# Nanobody variants against an Actinomycetes winged helix regulator

The target is a two-component transcriptional regulator of the winged helix family, from Actinomycetes.

Target sequence: MLPHVLVLDDDDGIRTSLTLALEDEGYRVTGCADAEQALTAVTASAPEVLVVDLMLGGIDGFTFIRRLRPTCPAPVIVLSARRDKSDVVAALEAGADDYVTKPFDLDELFARLRALRRRAGSAGVLDERSGDAGGGRSAGVLVLDSRSGPLVLDAAAGAVRRGKSEVRLTVTEFRLLRELADPPGRVLSRQVLLERVWDHGFHGDERIVDVHVRRLRTKIEADPSAPRLVTTVRGLGYRLDRR

Starting nanobody, numbered sequentially along the chain: EVQLLESGGGLVQPGGSLRLSCAASGFTFSSYVMSWVRQAPGKGPEWVSGIFRKRGSAYYADSVQGRFTISRDNSKNTLYLQMNSLRAEDTAVYYCARVAKGLFSGDPRNAPYDSRGQGTLVTVSS

Structure prediction before any mutation:
Amino acid sequence: MLPHVLVLDDDDGIRTSLTLALEDEGYRVTGCADAEQALTAVTASAPEVLVVDLMLGGIDGFTFIRRLRPTCPAPVIVLSARRDKSDVVAALEAGADDYVTKPFDLDELFARLRALRRRAGSAGVLDERSGDAGGGRSAGVLVLDSRSGPLVLDAAAGAVRRGKSEVRLTVTEFRLLRELADPPGRVLSRQVLLERVWDHGFHGDERIVDVHVRRLRTKIEADPSAPRLVTTVRGLGYRLDRR
Amino acid sequence: EVQLLESGGGLVQPGGSLRLSCAASGFTFSSYVMSWVRQAPGKGPEWVSGIFRKRGSAYYADSVQGRFTISRDNSKNTLYLQMNSLRAEDTAVYYCARVAKGLFSGDPRNAPYDSRGQGTLVTVSS
């Protein structure tokens, strides 16, 4: 079964050329010219990954991502006309997983799509290439905060729960949390996280990490402005502290 | 060094057919999107057709859609253009072009190319 990609871009030429390039790379592609068409298409058949242009004529790409996220955790990569901090950060804050600036190398886009597509279900369990196998990993359950709920990371289910309720994370948010949790208590630099979660090279944009940490905190911390689980180690990176 | 050598041009009557070939060397042919571009006397270059590198997804200018077929043989490092139902307005020098990597900006008809051949002349005349 060919992996399914949804392409959202209102420029007929760009949408056609991306569709052909992705089909040539081995994807099944759904091309959408506007955000409403794309939301309908996602409901009918959830894609494995979405490629979204930010500058759309009607409902813009930022608004599309915000409307998508309550029901769709699939990875979203955005196409940006500029590397300006405000557009990229805004897209990531809206829920995008990664971005590429125009003009871009098709091989760069394809590499980022492969990284985002990593078997989230199989990669969401902690048994993939683990260099640190422990008894807790065989059970796949880690208590993150015994004081609230409890808050539990269930790696085998690919889920986070607060008590009986699921805490909905995007695929990338879950991967970030899992990386920090294996094992907890170690400081991981932004560059290590970029490489392990996003598969970016040495020159990757560290802002992606910071935005995703903020998004993760809003979902799992009791007070995101005073985090106790995902803590910053100033000058060094991030650490998961269990409570 | 990159080399692109076109052949197969010639004089043909309206409604006739020609098959152009482009022999590529000096680079990994299968890693590049390839195009045919033509230039009629006294006019600027006009993109004709493009073909993607792996599965052969192909696309065409409106003026040639349905009449021309682009193809490639990656084992022979060769690009082809089958031209059928030729018309006088198809008279031009046809160039094989390699599309530049890292410069994808959306519209393949305006994609920059970093190499082209010397061209082969196609003349359609009664």
């Amino acid at each position: 079964m060919l992996p399914h990609v949804l392409v959202l871009d209102d420029d007929d030429g760009i949408r056609t050329s991306l569709t052909l390039a992705l089909e040539d790379e081995g994807y099944r592609v759904t091309g959408c010219a506007d955000a409403e068409q794309a939301l309908t298409a996602v409901t009918a058949s959830a894609p494995e990954v979405l490629v979204v242009d930010l500058m759309l004529g009607g409902i813009d790409g930022f608004t599309f991502i915000r409307r998508l996220r309550p029901t769709c955790p699939a990875p979203v990569i955005v196409l940006s006309a500029r590397r300006d901090k405000s557009d990229v950060v805004a897209a990531l804050e809206a829920g995008a997983d990664d971005y590429v600036t125009k003009p871009f190398d098709l091989d760069e886009l394809f590499a980022r799509l492969r990284a985002l597509r990593r078997r989230a279900g199989s990669a969401g369990v902690l048994d993939e290439r683990s260099g640190d196998a422990g008894g807790g990993r065989s059970a796949g359950v880690l208590v993150l905060d015994s004081r609230s709920g409890p808050l539990v990371l269930d790696a085998a289910a690919g889920a986070v729960r607060r008590g009986k309720s699921e805490v909905r994370l995007t695929v990338t948010e879950f991967r970030l949390l899992r990386e920090l949790a294996d094992p907890p208590g170690r400081v991981l630099s932004r560059q290590v996280l970029l490489e392990r979660v996003w598969d970016h090279g040495f020159h990757g944009d560290e802002r992606i990490v910071d935005v995703h940490v903020r998004r993760l905190r809003t979902k799992i911390e009791a007070d995101p402005s005073a985090p106790r689980l995902v803590t910053t180690v100033r000058g060094l990176g991030y650490r998961l502290d269990r409570r | 060094e990159v080399q692109l050598l076109e052949s197969g041009g010639g004089l043909v009557q309206p409604g006739g057919s020609l098959r152009l070939s482009c022999a590529a060397s000096g680079f990994t042919f299968s890693s590049y999107v390839m195009s045919w571009v033509r230039q009629a006397p006294g006019k600027g270059p006009e993109w004709v057709s493009g073909i993607f590198r792996k599965r052969g997804s192909a696309y065409y200018a409106d003026s040639v859609q349905g009449r021309f077929t682009i193809s490639r043989d990656n084992s022979k490092n060769t690009l082809y253009l089958q031209m059928n139902s030729l018309r006088a307005e198809d008279t031009a020098v046809y160039y094989c072009a390699r599309v530049a990597k890292g410069l994808f900006s959306g519209d393949p008809r305006n994609a920059p190319y970093d190499s082209r051949g010397q061209g082969t002349l196609v003349t359609v005349s009664s």

None of these nanobodies has been made or assayed; all structures and effects on binding are predictions.

## CDR2 and CDR3 around target D24 and P103

The first mutant changes R to S at position 55, in the nanobody's CDR2, and predicted binding is reduced. R55 hydrogen-bonds to target D24 through its backbone, reaches the backbone of that same residue with its side chain, and rests against target D24 and G26. The S55 complex cannot be modelled reliably, so its contacts are unknown, but serine is probably too short to replace the arginine side chain. The starting nanobody remains the parent sequence.

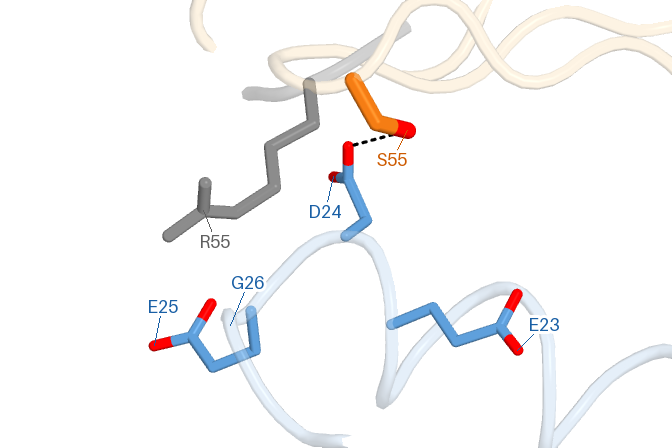
R to S at position 55, with the old side chain in gray, the new one in orange, and target E23, D24, E25 and G26 in blue. Here and below, any dashes link polar atoms that lie close in one sampled model; the discussion ignores those that don't recur across predictions.

In CDR3, S to L at position 105 leaves predicted binding essentially unchanged. S105 lies against target P103, whereas leucine finds no lasting contact. The serine contact therefore seems to contribute little, and the mutation is not kept.

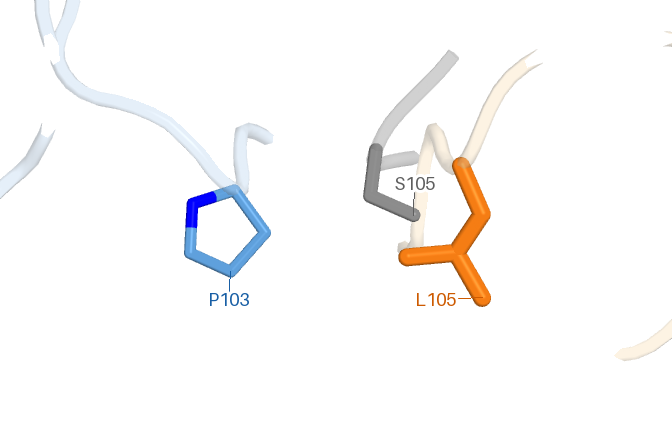
S to L at position 105, beside target P103.

With R to Y at position 53, in CDR2, predicted affinity is higher. R53 forms salt bridges with target E25 and D107, and its backbone hydrogen-bonds to target D24. Y53 instead makes a hydrogen bond to target D107. Elsewhere, binder S57 gains a hydrogen bond to target D24, and binder F104 loses its contact with target L18.

Exposed salt bridges often yield little net energy, because the charges must shed water and a flexible side chain must be held still. A stiffer tyrosine may reach target D107 at a lower cost. This mutant becomes the parent sequence.

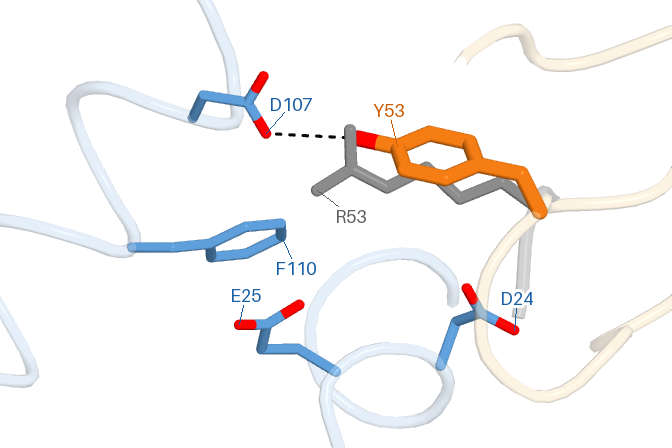
R to Y at position 53, with target D24, E25, D107 and F110.

The same exchange nearby, R to Y at position 55, gives much lower predicted affinity. Y55 retains the backbone hydrogen bond to target D24 and still leans on that residue, while its other packing shifts from target G26 to E25. So modest a shift hardly explains the size of the drop. Both serine and tyrosine remove a positive charge beside the acidic target E23, D24 and E25, which suggests that charge matters here. R55 stays.

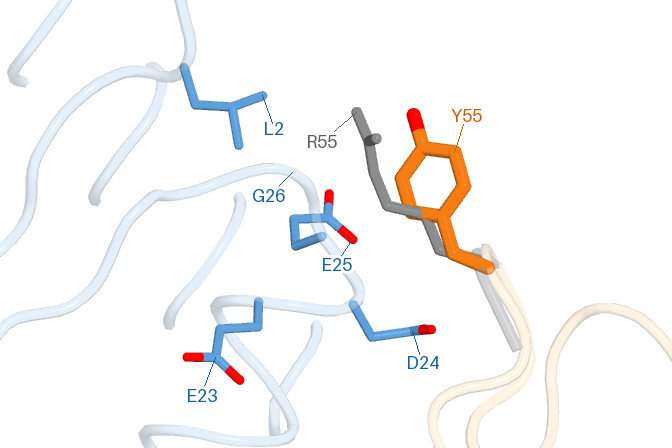
R to Y at position 55, with target L2, E23, D24, E25 and G26.

## Along the target helix from S17 to D24

Changing F to H at position 52, in CDR2, greatly reduces predicted binding. F52 sits against target L20, A21 and D24, on one face of a helix. No dependable binding mode emerges for H52. Histidine keeps a ring but is smaller and more polar, so it probably covers the nonpolar leucine and alanine poorly. The parent sequence keeps F52.

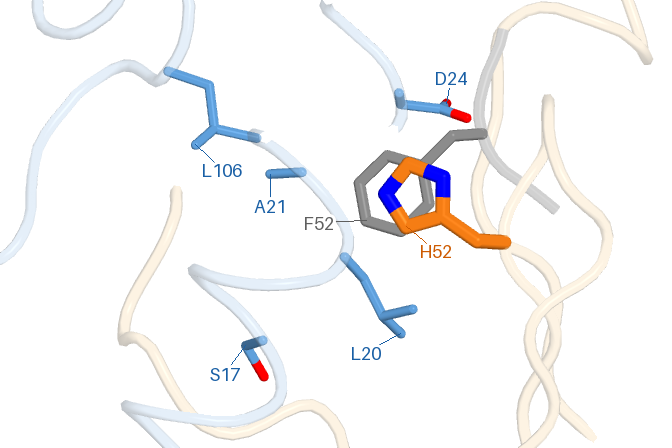
F to H at position 52, with target S17, L20, A21, D24 and L106.

Predicted binding is about the same after F to W at position 104, in CDR3. In the parent sequence, binder F104 contacts target S17 and L106. Tryptophan preserves these contacts and adds packing against target F104, along with a hydrogen bond between their backbones. The site apparently has room for a larger aromatic ring, but the added contacts bring no clear benefit, and phenylalanine is retained.

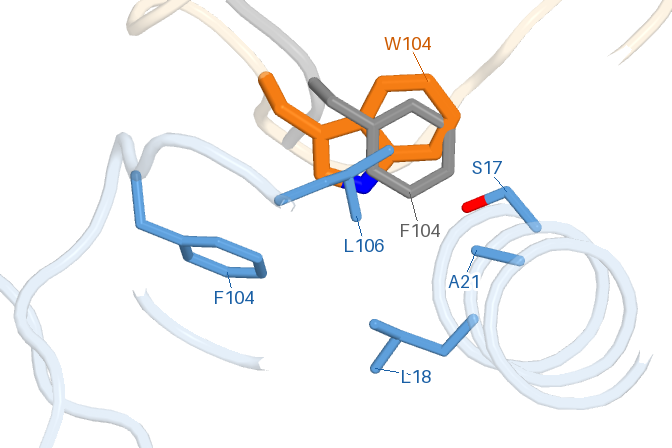
F to W at position 104, with target S17, L18, A21, F104 and L106.

Further along CDR3, G to H at position 106 makes no appreciable difference to predicted affinity. The G106 backbone hydrogen-bonds to target S17, which H106 only grazes. That bond appears dispensable, and the loop seems able to accommodate a side chain here. The mutation is not carried forward.

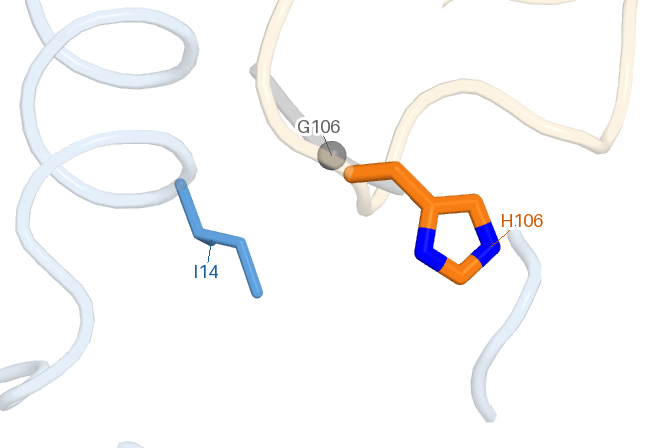
G to H at position 106, shown with target I14.

For F to R at position 52, predicted affinity is far lower. Where phenylalanine covers target L20, A21 and D24, the arginine mutant has no trustworthy placement. A positive charge might look attractive near target D24, yet both polar replacements at this position fare badly. The likely requirement is a hydrophobic surface against the helix, and F52 is kept.

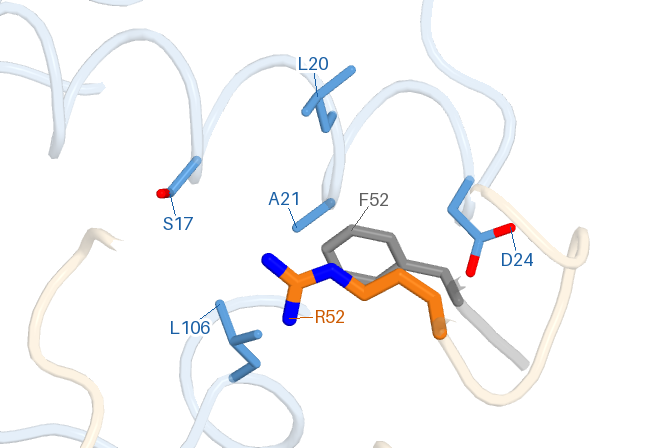
F to R at position 52, with target S17, L20, A21, D24 and L106.

## The target segment from P103 to D107

Y to K at position 53 reduces predicted binding. Lysine replaces the tyrosine's hydrogen bond to target D107 with a salt bridge, and its backbone bonds to target D24. Binder L103 also gains contact with target P103 and F104, and binder F104 with target L18, while binder S57 loses its hydrogen bond to target D24.

Both lysine and arginine thus rank below tyrosine, despite complementing the target's charge. A longer list of contacts does not guarantee higher predicted affinity. Y53 remains.

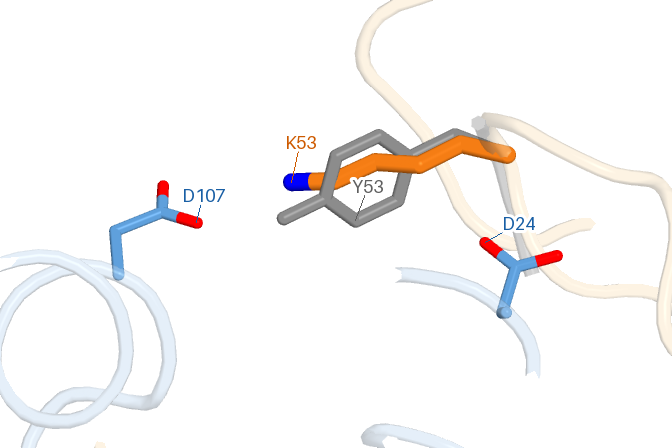
Y to K at position 53, with target D24 and D107.

The mutant with S to Y at position 105 shows essentially unchanged predicted binding. The serine's contact with target P103 gives way to a glancing touch between tyrosine and target I14. Neither leucine nor tyrosine finds a firm partner from here, which suggests a peripheral position. S105 is left in place.

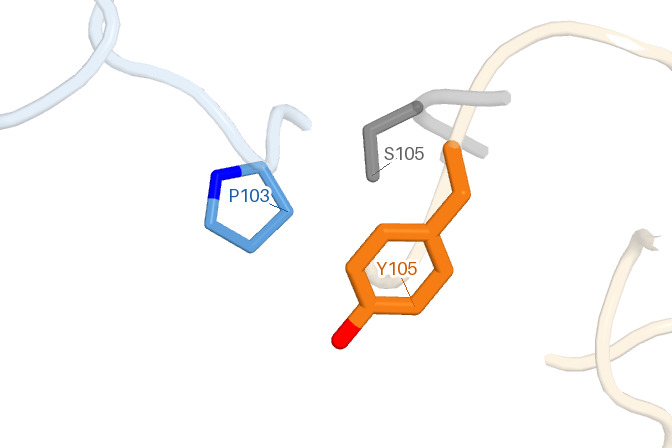
S to Y at position 105, beside target P103.

After Y to N at position 53, predicted affinity is lower. The hydrogen bond to target D107 disappears, and N53 only brushes target D24. Binder L103 gains packing against target P103 and F104, evidently without making up the difference. Asparagine can form hydrogen bonds but is probably too short to span this gap. Together with arginine and lysine, it suggests that tyrosine's advantage lies in combining reach with rigidity. Y53 is retained.

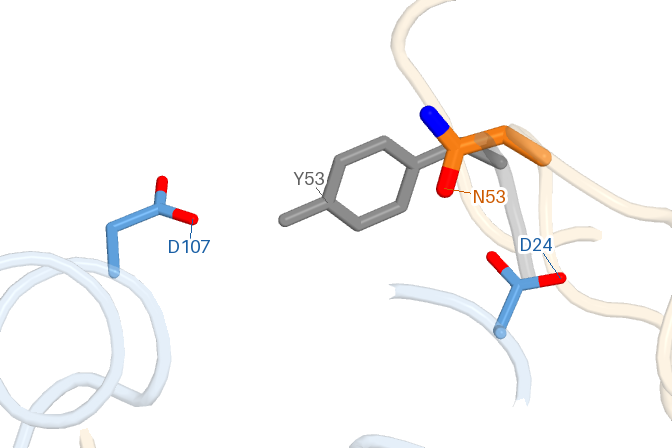
Y to N at position 53, with target D24 and D107.

In CDR3, L to G at position 103 improves predicted binding. L103 has no persistent target contact in the parent sequence, and G103 only skims target P103 and F104. Meanwhile, binder F104 regains contact with target L18, and binder P108 loses its packing against target S17. These contacts do not clearly explain the gain. Removing a bulky, poorly used side chain and freeing the backbone may let the loop settle more comfortably. G103 joins Y53 in the parent sequence.

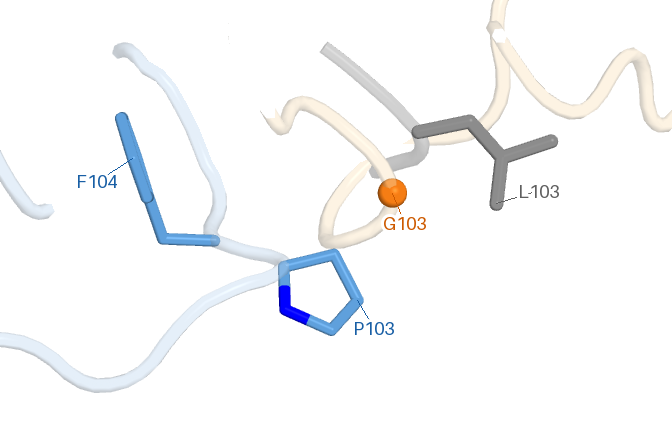
L to G at position 103, with target P103 and F104.

## CDR3 beside target G13 and S17

P to F at position 108 leaves predicted affinity about level. P108 now makes only marginal contact with target S17. F108 hydrogen-bonds to that serine through its backbone and rests against target L106, but these additions give no net advantage. The parent sequence stays as it is.

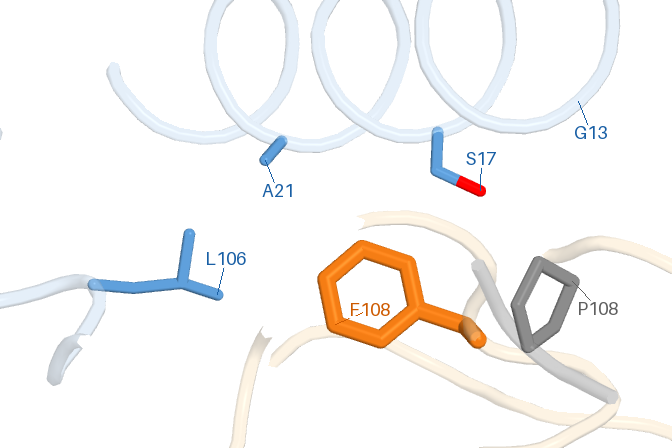
P to F at position 108, with target G13, S17, A21 and L106.

With P to L at position 108, predicted binding is improved. The faint proline contact again becomes a backbone hydrogen bond to target S17, and the surrounding interface rearranges. Binder S57 gains packing against target L20, and binder Y59 against target T16. Binder F104 loses contact with target S17 and L18, binder G106 loses its bond to target S17, and binder D107 comes close to the like-charged target D11.

Replacing proline frees a backbone NH and relaxes the loop, but phenylalanine does that too, so this alone cannot account for the gain. Leucine's size and shape may allow a better overall fit. L108 is carried forward.

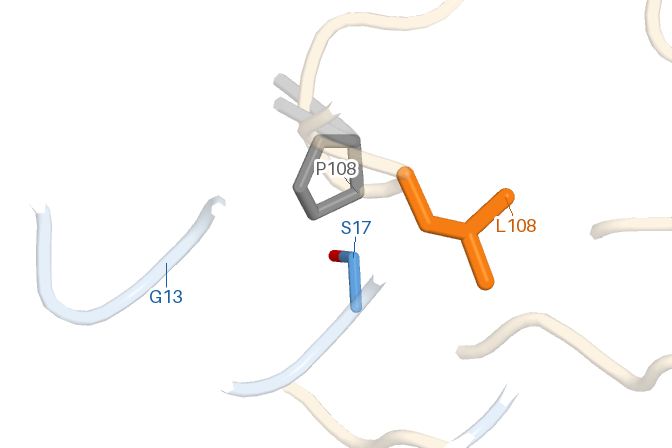
P to L at position 108, with target G13 and S17.

## The whole interface

The highest-ranked variant combines Y53, G103 and L108, and its predicted affinity is much higher than that of the starting nanobody. Its interface is modelled with confidence.

Final sequence: EVQLLESGGGLVQPGGSLRLSCAASGFTFSSYVMSWVRQAPGKGPEWVSGIFYKRGSAYYADSVQGRFTISRDNSKNTLYLQMNSLRAEDTAVYYCARVAKGGFSGDLRNAPYDSRGQGTLVTVSS

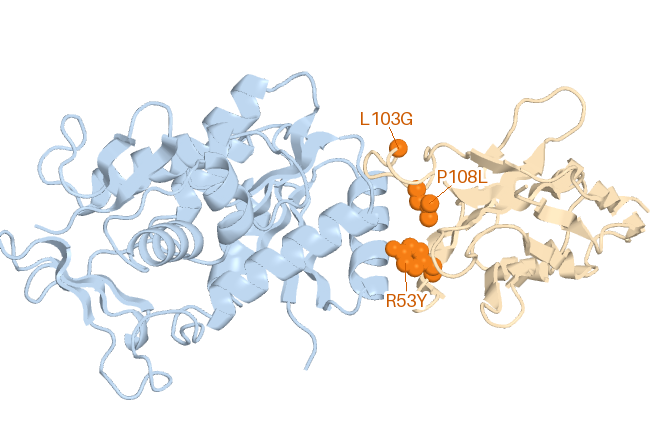
The final complex, with the target in pale blue, the binder in pale orange, and side chains that differ from the start as orange spheres.

The predictions favor a CDR2 that wraps around target D24, with backbone hydrogen bonds from binder positions 53 through 57. Among the side chains compared, they prefer hydrophobic phenylalanine at 52 against target L20 and A21, tyrosine at 53 reaching target D107, and arginine at 55 beside the acidic end of the helix. Binder K54 and K101 form salt bridges with target E25 and D107, respectively, and binder S57 and Y59 cover target L20, although no mutant tests these positions.

In CDR3, the predictions favor glycine at 103 and leucine at 108. Either phenylalanine or tryptophan suits position 104, against target F104 and L106, while extra bulk at 105 or 106 offers no clear gain. The changes to avoid, by these predictions, are polar replacements at 52, loss of the arginine at 55, and basic or short side chains at 53, even where they form a salt bridge.